The target is the glycerol uptake operon antiterminator from Eubacteriales, possibly just one domain of it.

Target sequence: MDARLQELLEENPIIIAIKDEEGLARCLQNPKPVVFVLYGSVVSIPAIVQRLKQAGKTVFVDVDLLDGLSAREAAVEYLAGATRADGVISTKAALVRRAKALGLAGVYRTFLLDNMALQSLRKSGGSQWADFIEILPGLMPKLIARLSHELGAPLIASGLIADKQDVIDALGAGAAAVSSTCPAVWQL

Starting nanobody, numbered sequentially along the chain: QVQLVETGGGLVQAGGSLRLSCAASGSTSRLFPMGWFRQAPGKEREFVATILKYFGVTYYADSVKGRFTISRDNGKNMVYLQMHSLKPEDTAIYYCAAARLFEGLKPESYDYWGQGTQVTVSS

This is the structural model for those sequences.
């Protein structure tokens, strides 16, 4: 677990999640230091990350979403060699583990759509190998509280976070941070 | 591992003002709500005010709205209660309280407590 990143998120609990070039442009004008990149391609991602790093951002890239790359360990190896990303986001445990082996931070993204998904998260052991566990949707304060108590890794609550009260509910329930694509949340 | 120490209590005449301070030490970075409760002799501990770590969000008991202001300095790990227009019914021991989670405004929702400071308002 990277204590420096945990401290950074405790002081800056709103993560800017960008999904297009408009979001990137807005993000570069915003002082919040932690960014999730949820778009791009094998061709474009080095430049996207470089612009963010030059602006002083701590950058995580969702490797599952990159056009032109299969979601395999080689994609993580590519990101580590071709970009200065600080970490990766993936729904695949093997990719998060590969990122960690390469010295990158790892965010294990999970979609909690039903009880099977919840049980799979509990059985994954993700708190042993991920720096953060991202859960979607993010508007589940009771579930956040239970998982925050049960899991050893800090939680990132994402999805459907649209206003100040949503942020307060997630953080107050025990999430370490929230991620949002909503510019109104970025201004908080 | 969190210690809370209150200061600023004392004797004041009705209509007067006091400022209470609470210094937090130890593992304070995870403290989300911090606030004040009070307990008068023979009565149960009651909520006064709470402030959240982020965004300046505050909550007040109806009996103190407009007269008391809670504030927080995260850099110094301090919480303050500025009390104006004090009444004899404000006489109580005032306790600083904090928690890692925001589960409500009742005493059982707070994990850490100070030893309290006496506020006495004379008529």
């Amino acid at each position: 677990m990277d204590a420096r990143l945990q401290e950074l998120l405790e002081e800056n609990p709103i993560i800017i999640a960008i999904k297009d070039e408009e979001g990137l442009a807005r993000c570069l004008q915003n002082p919040k230091p932690v960014v999730f990149v949820l778009y791009g391609s094998v061709v474009s991602i080095p430049a996207i990350v470089q612009r963010l790093k030059q602006a002083g951002k701590t950058v995580f890239v969702d490797v599952d979403l990159l056009d032109g790359l299969s979601a395999r360990e080689a994609a993580v190896e590519y990101l580590a060699g071709a970009t200065r990303a600080d970490g990766v986001i993936s729904t695949k445990a093997a990719l998060v583990r590969r990122a960690k082996a390469l010295g990158l931070a790892g965010v294990y993204r999970t979609f909690l759509l039903d009880n099977m998904a919840l049980q799979s998260l509990r059985k994954s052991g993700g708190s042993q190998w991920a720096d953060f566990i991202e859960i979607l949707p993010g508007l589940m304060p009771k579930l956040i509280a239970r998982l925050s108590h049960e899991l050893g890794a800090p939680l990132i609550a994402s999805g459907l976070i649209a206003d100040k009260q949503d942020v307060i509910d997630a953080l107050g329930a025990g999430a370490a941070a929230v991620s949002s694509t909503c510019p109104a949340v970025w201004q908080l | 591992q969190v210690q809370l120490v209150e200061t600023g209590g004392g004797l004041v005449q009705a209509g007067g003002s006091l400022r209470l301070s609470c210094a937090a030490s130890g593992s304070t970075s995870r403290l989300f709500p911090m606030g004040w409760f009070r307990q008068a002799p023979g009565k149960e501990r009651e909520f006064v005010a709470t402030i959240l770590k982020y965004f300046g969000v505050t909550y007040y008991a109806d009996s103190v709205k407009g007269r008391f202001t809670i504030s927080r300095d995260n850099g110094k790990n301090m919480v303050y209660l500025q009390m104006h227009s004090l009444k004899p019914e404000d006489t109580a021991i005032y306790y600083c309280a904090a928690a890692r989670l925001f589960e409500g405004l009742k005493p059982e929702s707070y994990d850490y407590w100070g030893q309290g400071t006496q506020v006495t308002v004379s008529s």

Every structure and binding effect described here was predicted by computer, and none is an experimental finding.

## Round 1

The K53R+F55W form of the binder was predicted to grip the target far less tightly. Both positions lie in CDR2, where K53 had grazed the target's E10 and F55 had nestled against its I14, K164, V167, I168 and L188. The variant could not be placed reliably. Tryptophan may have been too bulky for that patch, but the arginine came with it, so we kept the starting design as the baseline without knowing which edit mattered.

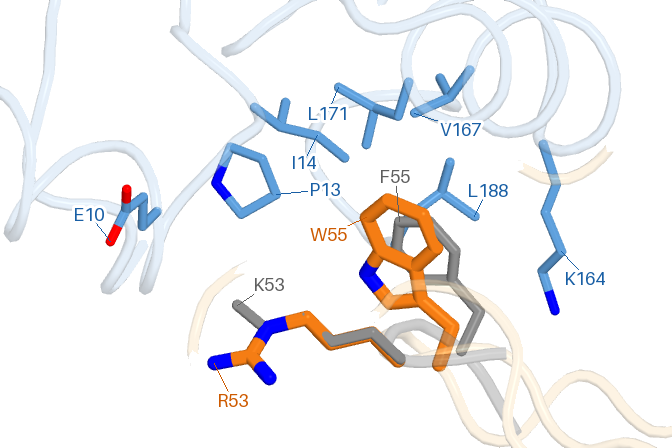
F55W and K53R near target residues E10, I14, V167 and L188, with old side chains gray, new ones orange and the target's residues blue. In every panel, a dashed line is a polar contact in that particular model; the text goes by what most predictions agree on, which may be fewer bonds.

## Round 2

With Y54N+L101S in place, predicted binding fell. In CDR2, Y54 had hydrogen-bonded to the backbone of target E10 while lying against P13 and L171. In CDR3, L101 had rested on target A173. Both replacements were smaller and more polar, which plausibly cost nonpolar contact, though the new complex was too uncertain to confirm it. Neither edit was kept.

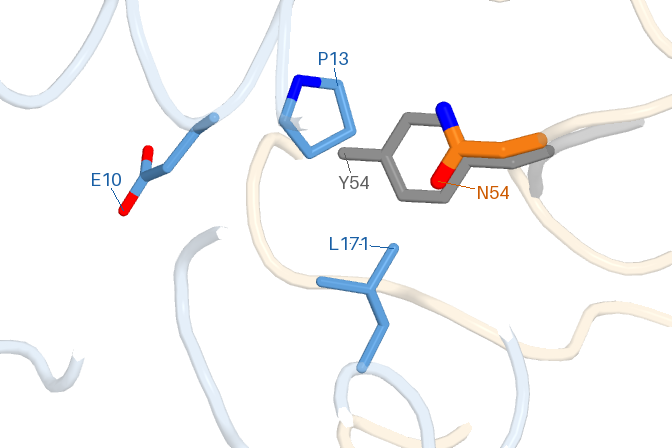
Y54N beside target residues E10, P13 and L171.

## Round 3

F55M+L101N made the binder a better predicted partner for the target. The flexible M55 still touched target K164, V167 and L188, though it gave up I14 and I168. N101 exchanged nonpolar contact with target A173 for hydrogen bonds to the backbone of G172 and A173. Meanwhile the binder's L52 and F102 both picked up target I168. The gain could have come from either edit or from this resettling, and the pair became the baseline.

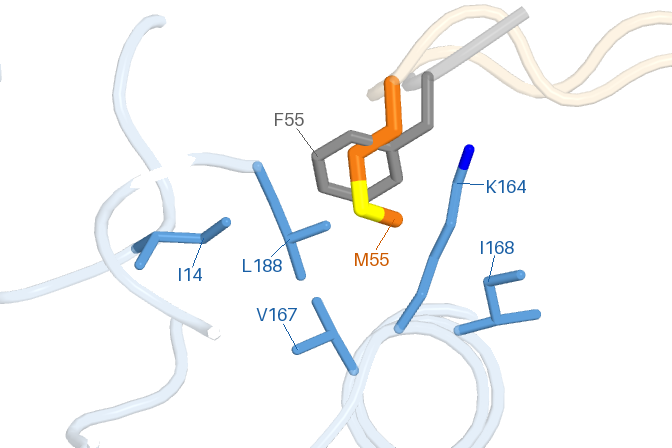
F55M among target residues I14, K164, V167, I168 and L188.

## Round 4

Here S29D+Y54I+F102V sharply lowered predicted binding, and no dependable complex emerged. S29 in CDR1, originally hydrogen-bonded to target E10, by now only brushed it, and aspartate put a like charge near that glutamate. Isoleucine could not supply the hydroxyl of Y54. F102 had touched target I168 and formed a backbone-to-backbone hydrogen bond with G172, an arrangement that a small branched valine might support poorly. The baseline stood.

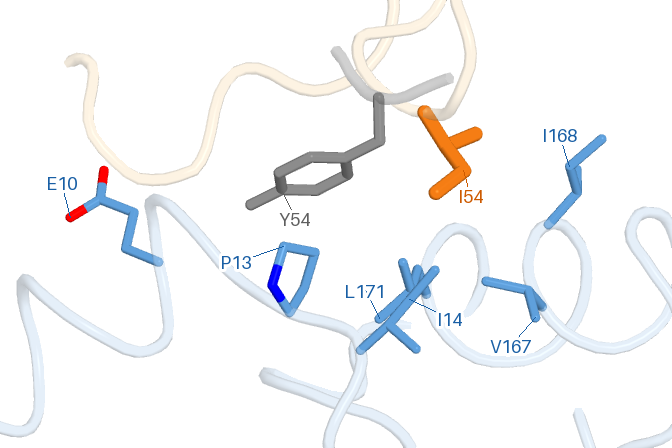
Y54I, overlaid on the baseline pose, near target residues E10, P13 and L171.

## Round 5

The complex with the binder bearing L52F+Y54D+F102W was predicted to be much looser than the baseline. L52 and F102 had both leaned on target I168, and enlarging them together may have crowded it. Aspartate at 54 also replaced a ring suited to target P13 and L171 with a charge close to E10. With no trustworthy structure these remained guesses, and all three edits were dropped.

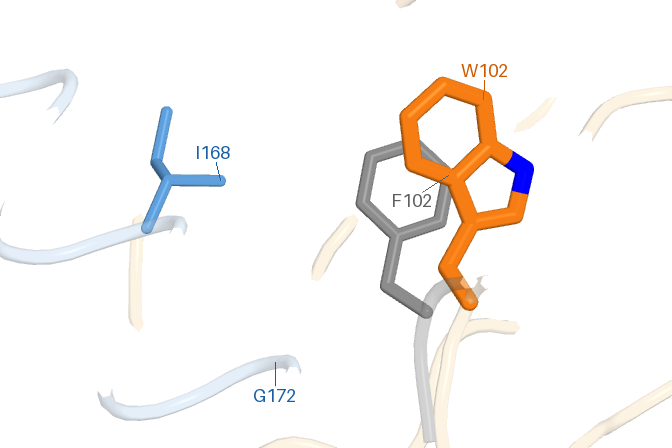
F102W, overlaid on the baseline pose, beside target residues I168 and G172.

## Round 6

The F32N+Y54L form was expected to hold the target far less tightly, and its position was unresolved. F32 in CDR1 had covered target L171 and G172, where glycine leaves room for a ring to approach the helix. Y54 had also touched L171, so that leucine lost two aromatic partners at once, a plausible cause of the drop. We stayed with the baseline.

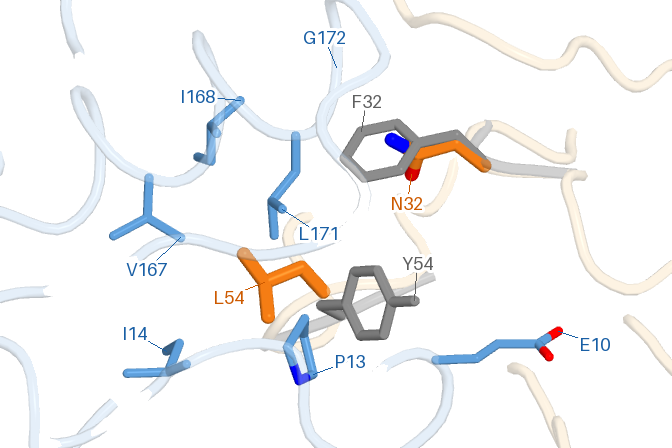
Y54L and F32N, overlaid on the baseline pose, near target residues E10, P13, L171 and G172.

## Round 7

With S29F+M55L+N101V in place, modelled binding declined. F29 lay against target E10. L55 kept the methionine's partners, added target I168 and made a hydrogen bond from its backbone to K164. But V101 traded the asparagine's hydrogen bonds for simple contact with target A173, and the binder's F102 slipped off I168. Those losses may have outweighed the new contacts, and the set was discarded.

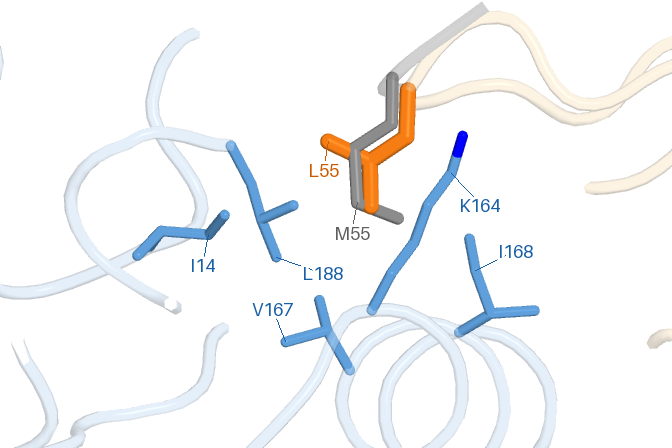
M55L among target residues I14, K164, V167, I168 and L188.

## Round 8

S29L+F32L+L52I made the binder much worse at binding in the prediction. S29 had hardly met target E10, but F32 had lain across L171 and G172, and L52 against I168. All three replacements were nonpolar, yet no convincing arrangement was found. Shape may therefore matter along this helix, since leucine lacks a flat ring and isoleucine branches closer to the backbone. Nothing was carried forward.

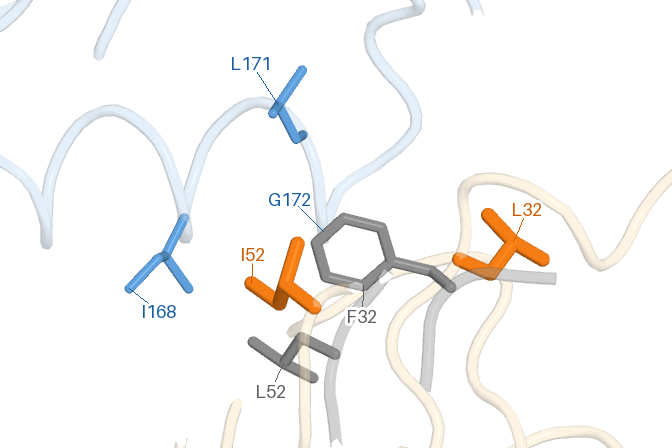
F32L and L52I beside target residues I168, L171 and G172.

## Round 9

Here S29Y+F102L lowered computed binding steeply, leaving the binder's placement in doubt. Tyrosine added bulk where serine had only skimmed target E10. Leucine removed the ring that had met target I168 and perhaps steadied the backbone bond to G172. Either change could have been responsible, and the baseline was retained.

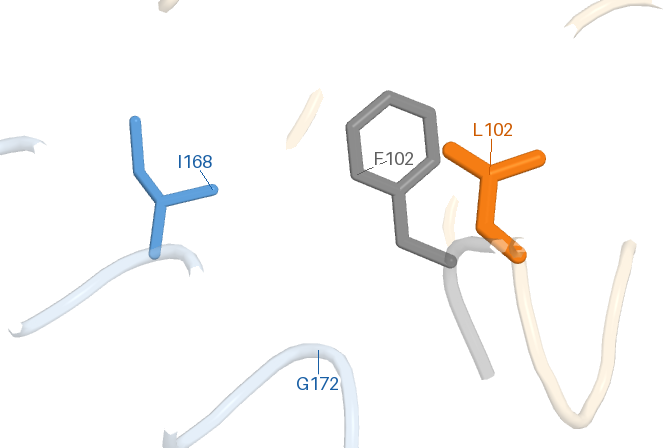
F102L, overlaid on the baseline pose, beside target residues I168 and G172.

## Round 10

The complex formed with F32R+K53M was likely far looser than the baseline, by prediction. In that baseline, K53 had formed a salt bridge with target E10, which neutral methionine cannot do. Arginine at 32 brought a charge to the uncharged surface of target L171 and G172. Both looked like chemical mismatches, although the model was too unsure to show the new contacts. We kept neither.

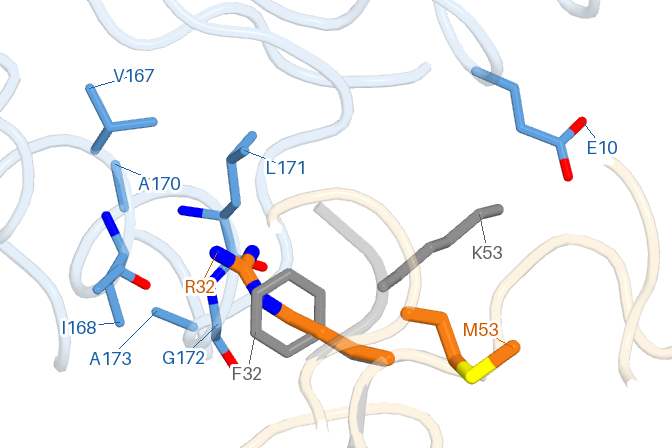
F32R and K53M, overlaid on the baseline pose, near target residues E10, L171 and G172.

## Round 11

The S29M+K53L+F102Q form had a much weaker predicted grip, with no clear way of sitting on the target. Leucine again removed the charge that paired with target E10, and glutamine put a polar group where F102 had met I168. Methionine replaced a serine that made little contact. The first two seemed the likelier causes, though none was tested alone, and the baseline held.

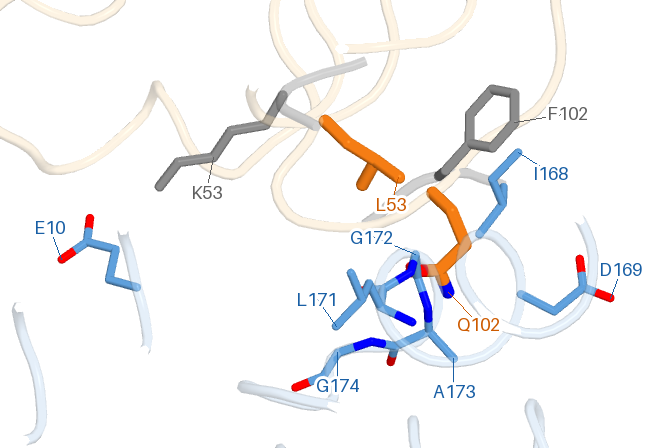
F102Q and K53L, overlaid on the baseline pose, near target residues E10, I168 and G172.

## Round 12

With M55L+N101L+E103K in place, predicted binding rose. L55 again touched target K164, V167, I168 and L188, with its backbone hydrogen-bonded to K164. Position 101 returned to leucine, giving up its hydrogen bonds to rest on target A173, and the binder's F102 lost I168. Position 103 in CDR3 made no lasting contact as glutamate or lysine, so any effect of that charge reversal was presumably indirect.

Round 7 had shown much the same gains and losses with the opposite outcome, so those contacts alone did not explain the result. The difference lay among positions 29, 101 and 103. This variant became the baseline.

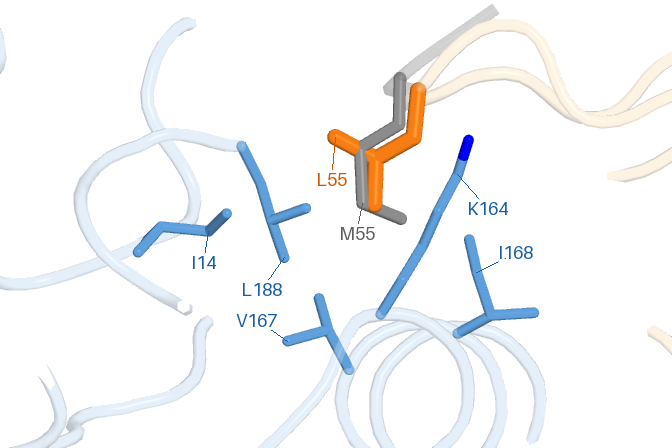
M55L beside target residues I14, K164, V167, I168 and L188.

## Round 13

K53N+L55V+F102Y made the binder a far poorer predicted partner, one that could not be positioned with confidence. Asparagine gave up the salt bridge to target E10. Valine, shorter than leucine, may not have reached across target K164, V167, I168 and L188. Tyrosine added a hydroxyl to the ring lying against target G172. The effects could not be separated, and all three edits were set aside.

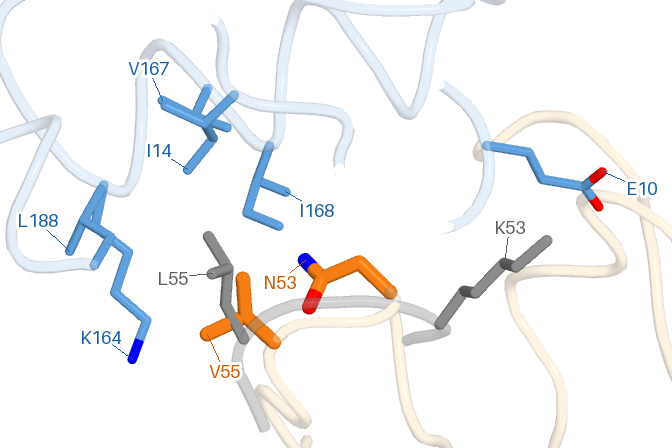
L55V and K53N, overlaid on the baseline pose, near target residues E10, K164, V167, I168 and L188.

## Round 14

Here S29F+L101V+S109A lowered the expected binding. F29 again settled against target E10, while V101 only skimmed G172 and A173, where leucine had made firmer contact with A173. Position 109 in CDR3 had no regular target partner before or after. As in round 7, F29 and V101 appeared together in a variant that lost ground, which cast suspicion on the pair without singling out either. The baseline remained.

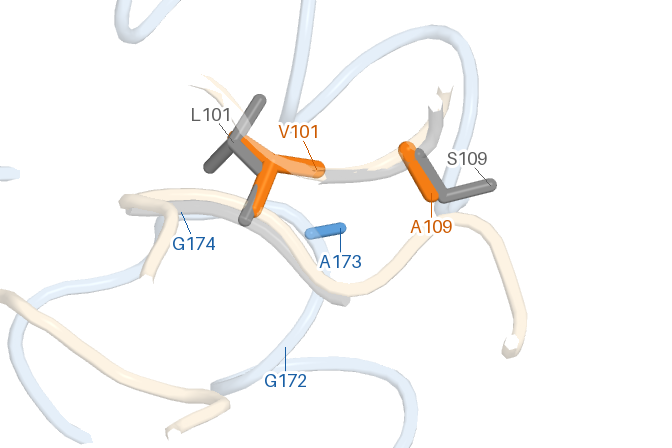
L101V and S109A, shown with target residues G172, A173 and G174.

## Round 15

The complex with the binder bearing R30Y+F102M was predicted to be looser than the baseline. R30 in CDR1 had lightly touched target E10, and tyrosine lost even that. M102 preserved both the backbone hydrogen bond and the contact with target G172. The contacts explained little, though losing a positive charge near E10 or the ring at 102 may have mattered. Neither edit was kept.

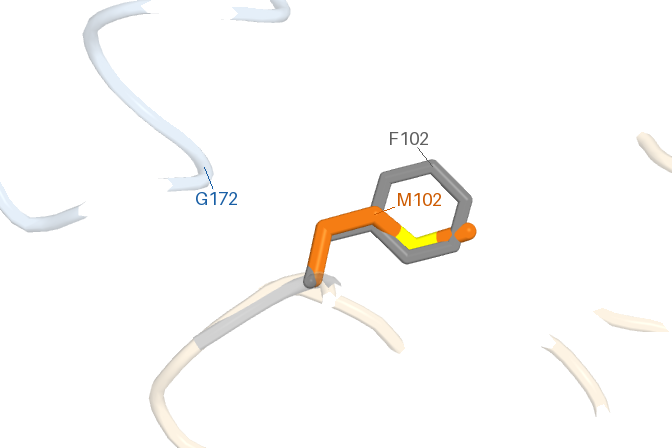
F102M beside target residue G172.

## What the predictions favor

The best design came from round 12. It differed from the start only by F55L+E103K and was predicted to bind far better, with moderate confidence in the modelled interface.

Final sequence: QVQLVETGGGLVQAGGSLRLSCAASGSTSRLFPMGWFRQAPGKEREFVATILKYLGVTYYADSVKGRFTISRDNGKNMVYLQMHSLKPEDTAIYYCAAARLFKGLKPESYDYWGQGTQVTVSS

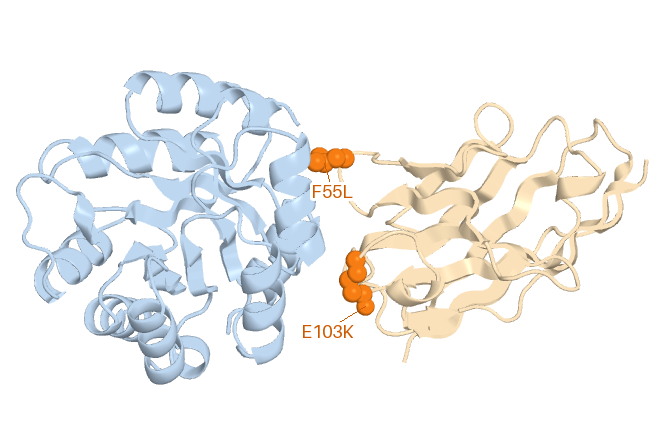
The whole final complex, with the target pale blue, the binder pale orange and side chains that differ from the start as orange spheres.

The predictions favored nonpolar cover for the target's helical stretch from K164 to A173. On the binder, that meant phenylalanine at 32 over L171 and G172, leucine at 52 and valine at 57 against I168, and phenylalanine at 102 with its backbone bonded to G172. Position 55 did best with a medium-sized nonpolar side chain, leucine or methionine. Position 101 could meet A173 through leucine's bulk or asparagine's hydrogen bonds.

At target E10, the predictions favored lysine at binder position 53 for a salt bridge, and tyrosine at 54 to bond with the backbone while covering P13 and L171. Lysine at 103 came along in the best design without a demonstrated role.

Every variant that replaced the binder's F32, L52, K53, Y54 or F102 had weaker predicted binding, as did those with an edit at 29, tryptophan or valine at 55, or serine or valine at 101. Those edits always came in combination, so the case against each is circumstantial. On balance, the predictions favored preserving the three aromatic rings and the lysine facing E10, and tuning the fit at 55 and 101.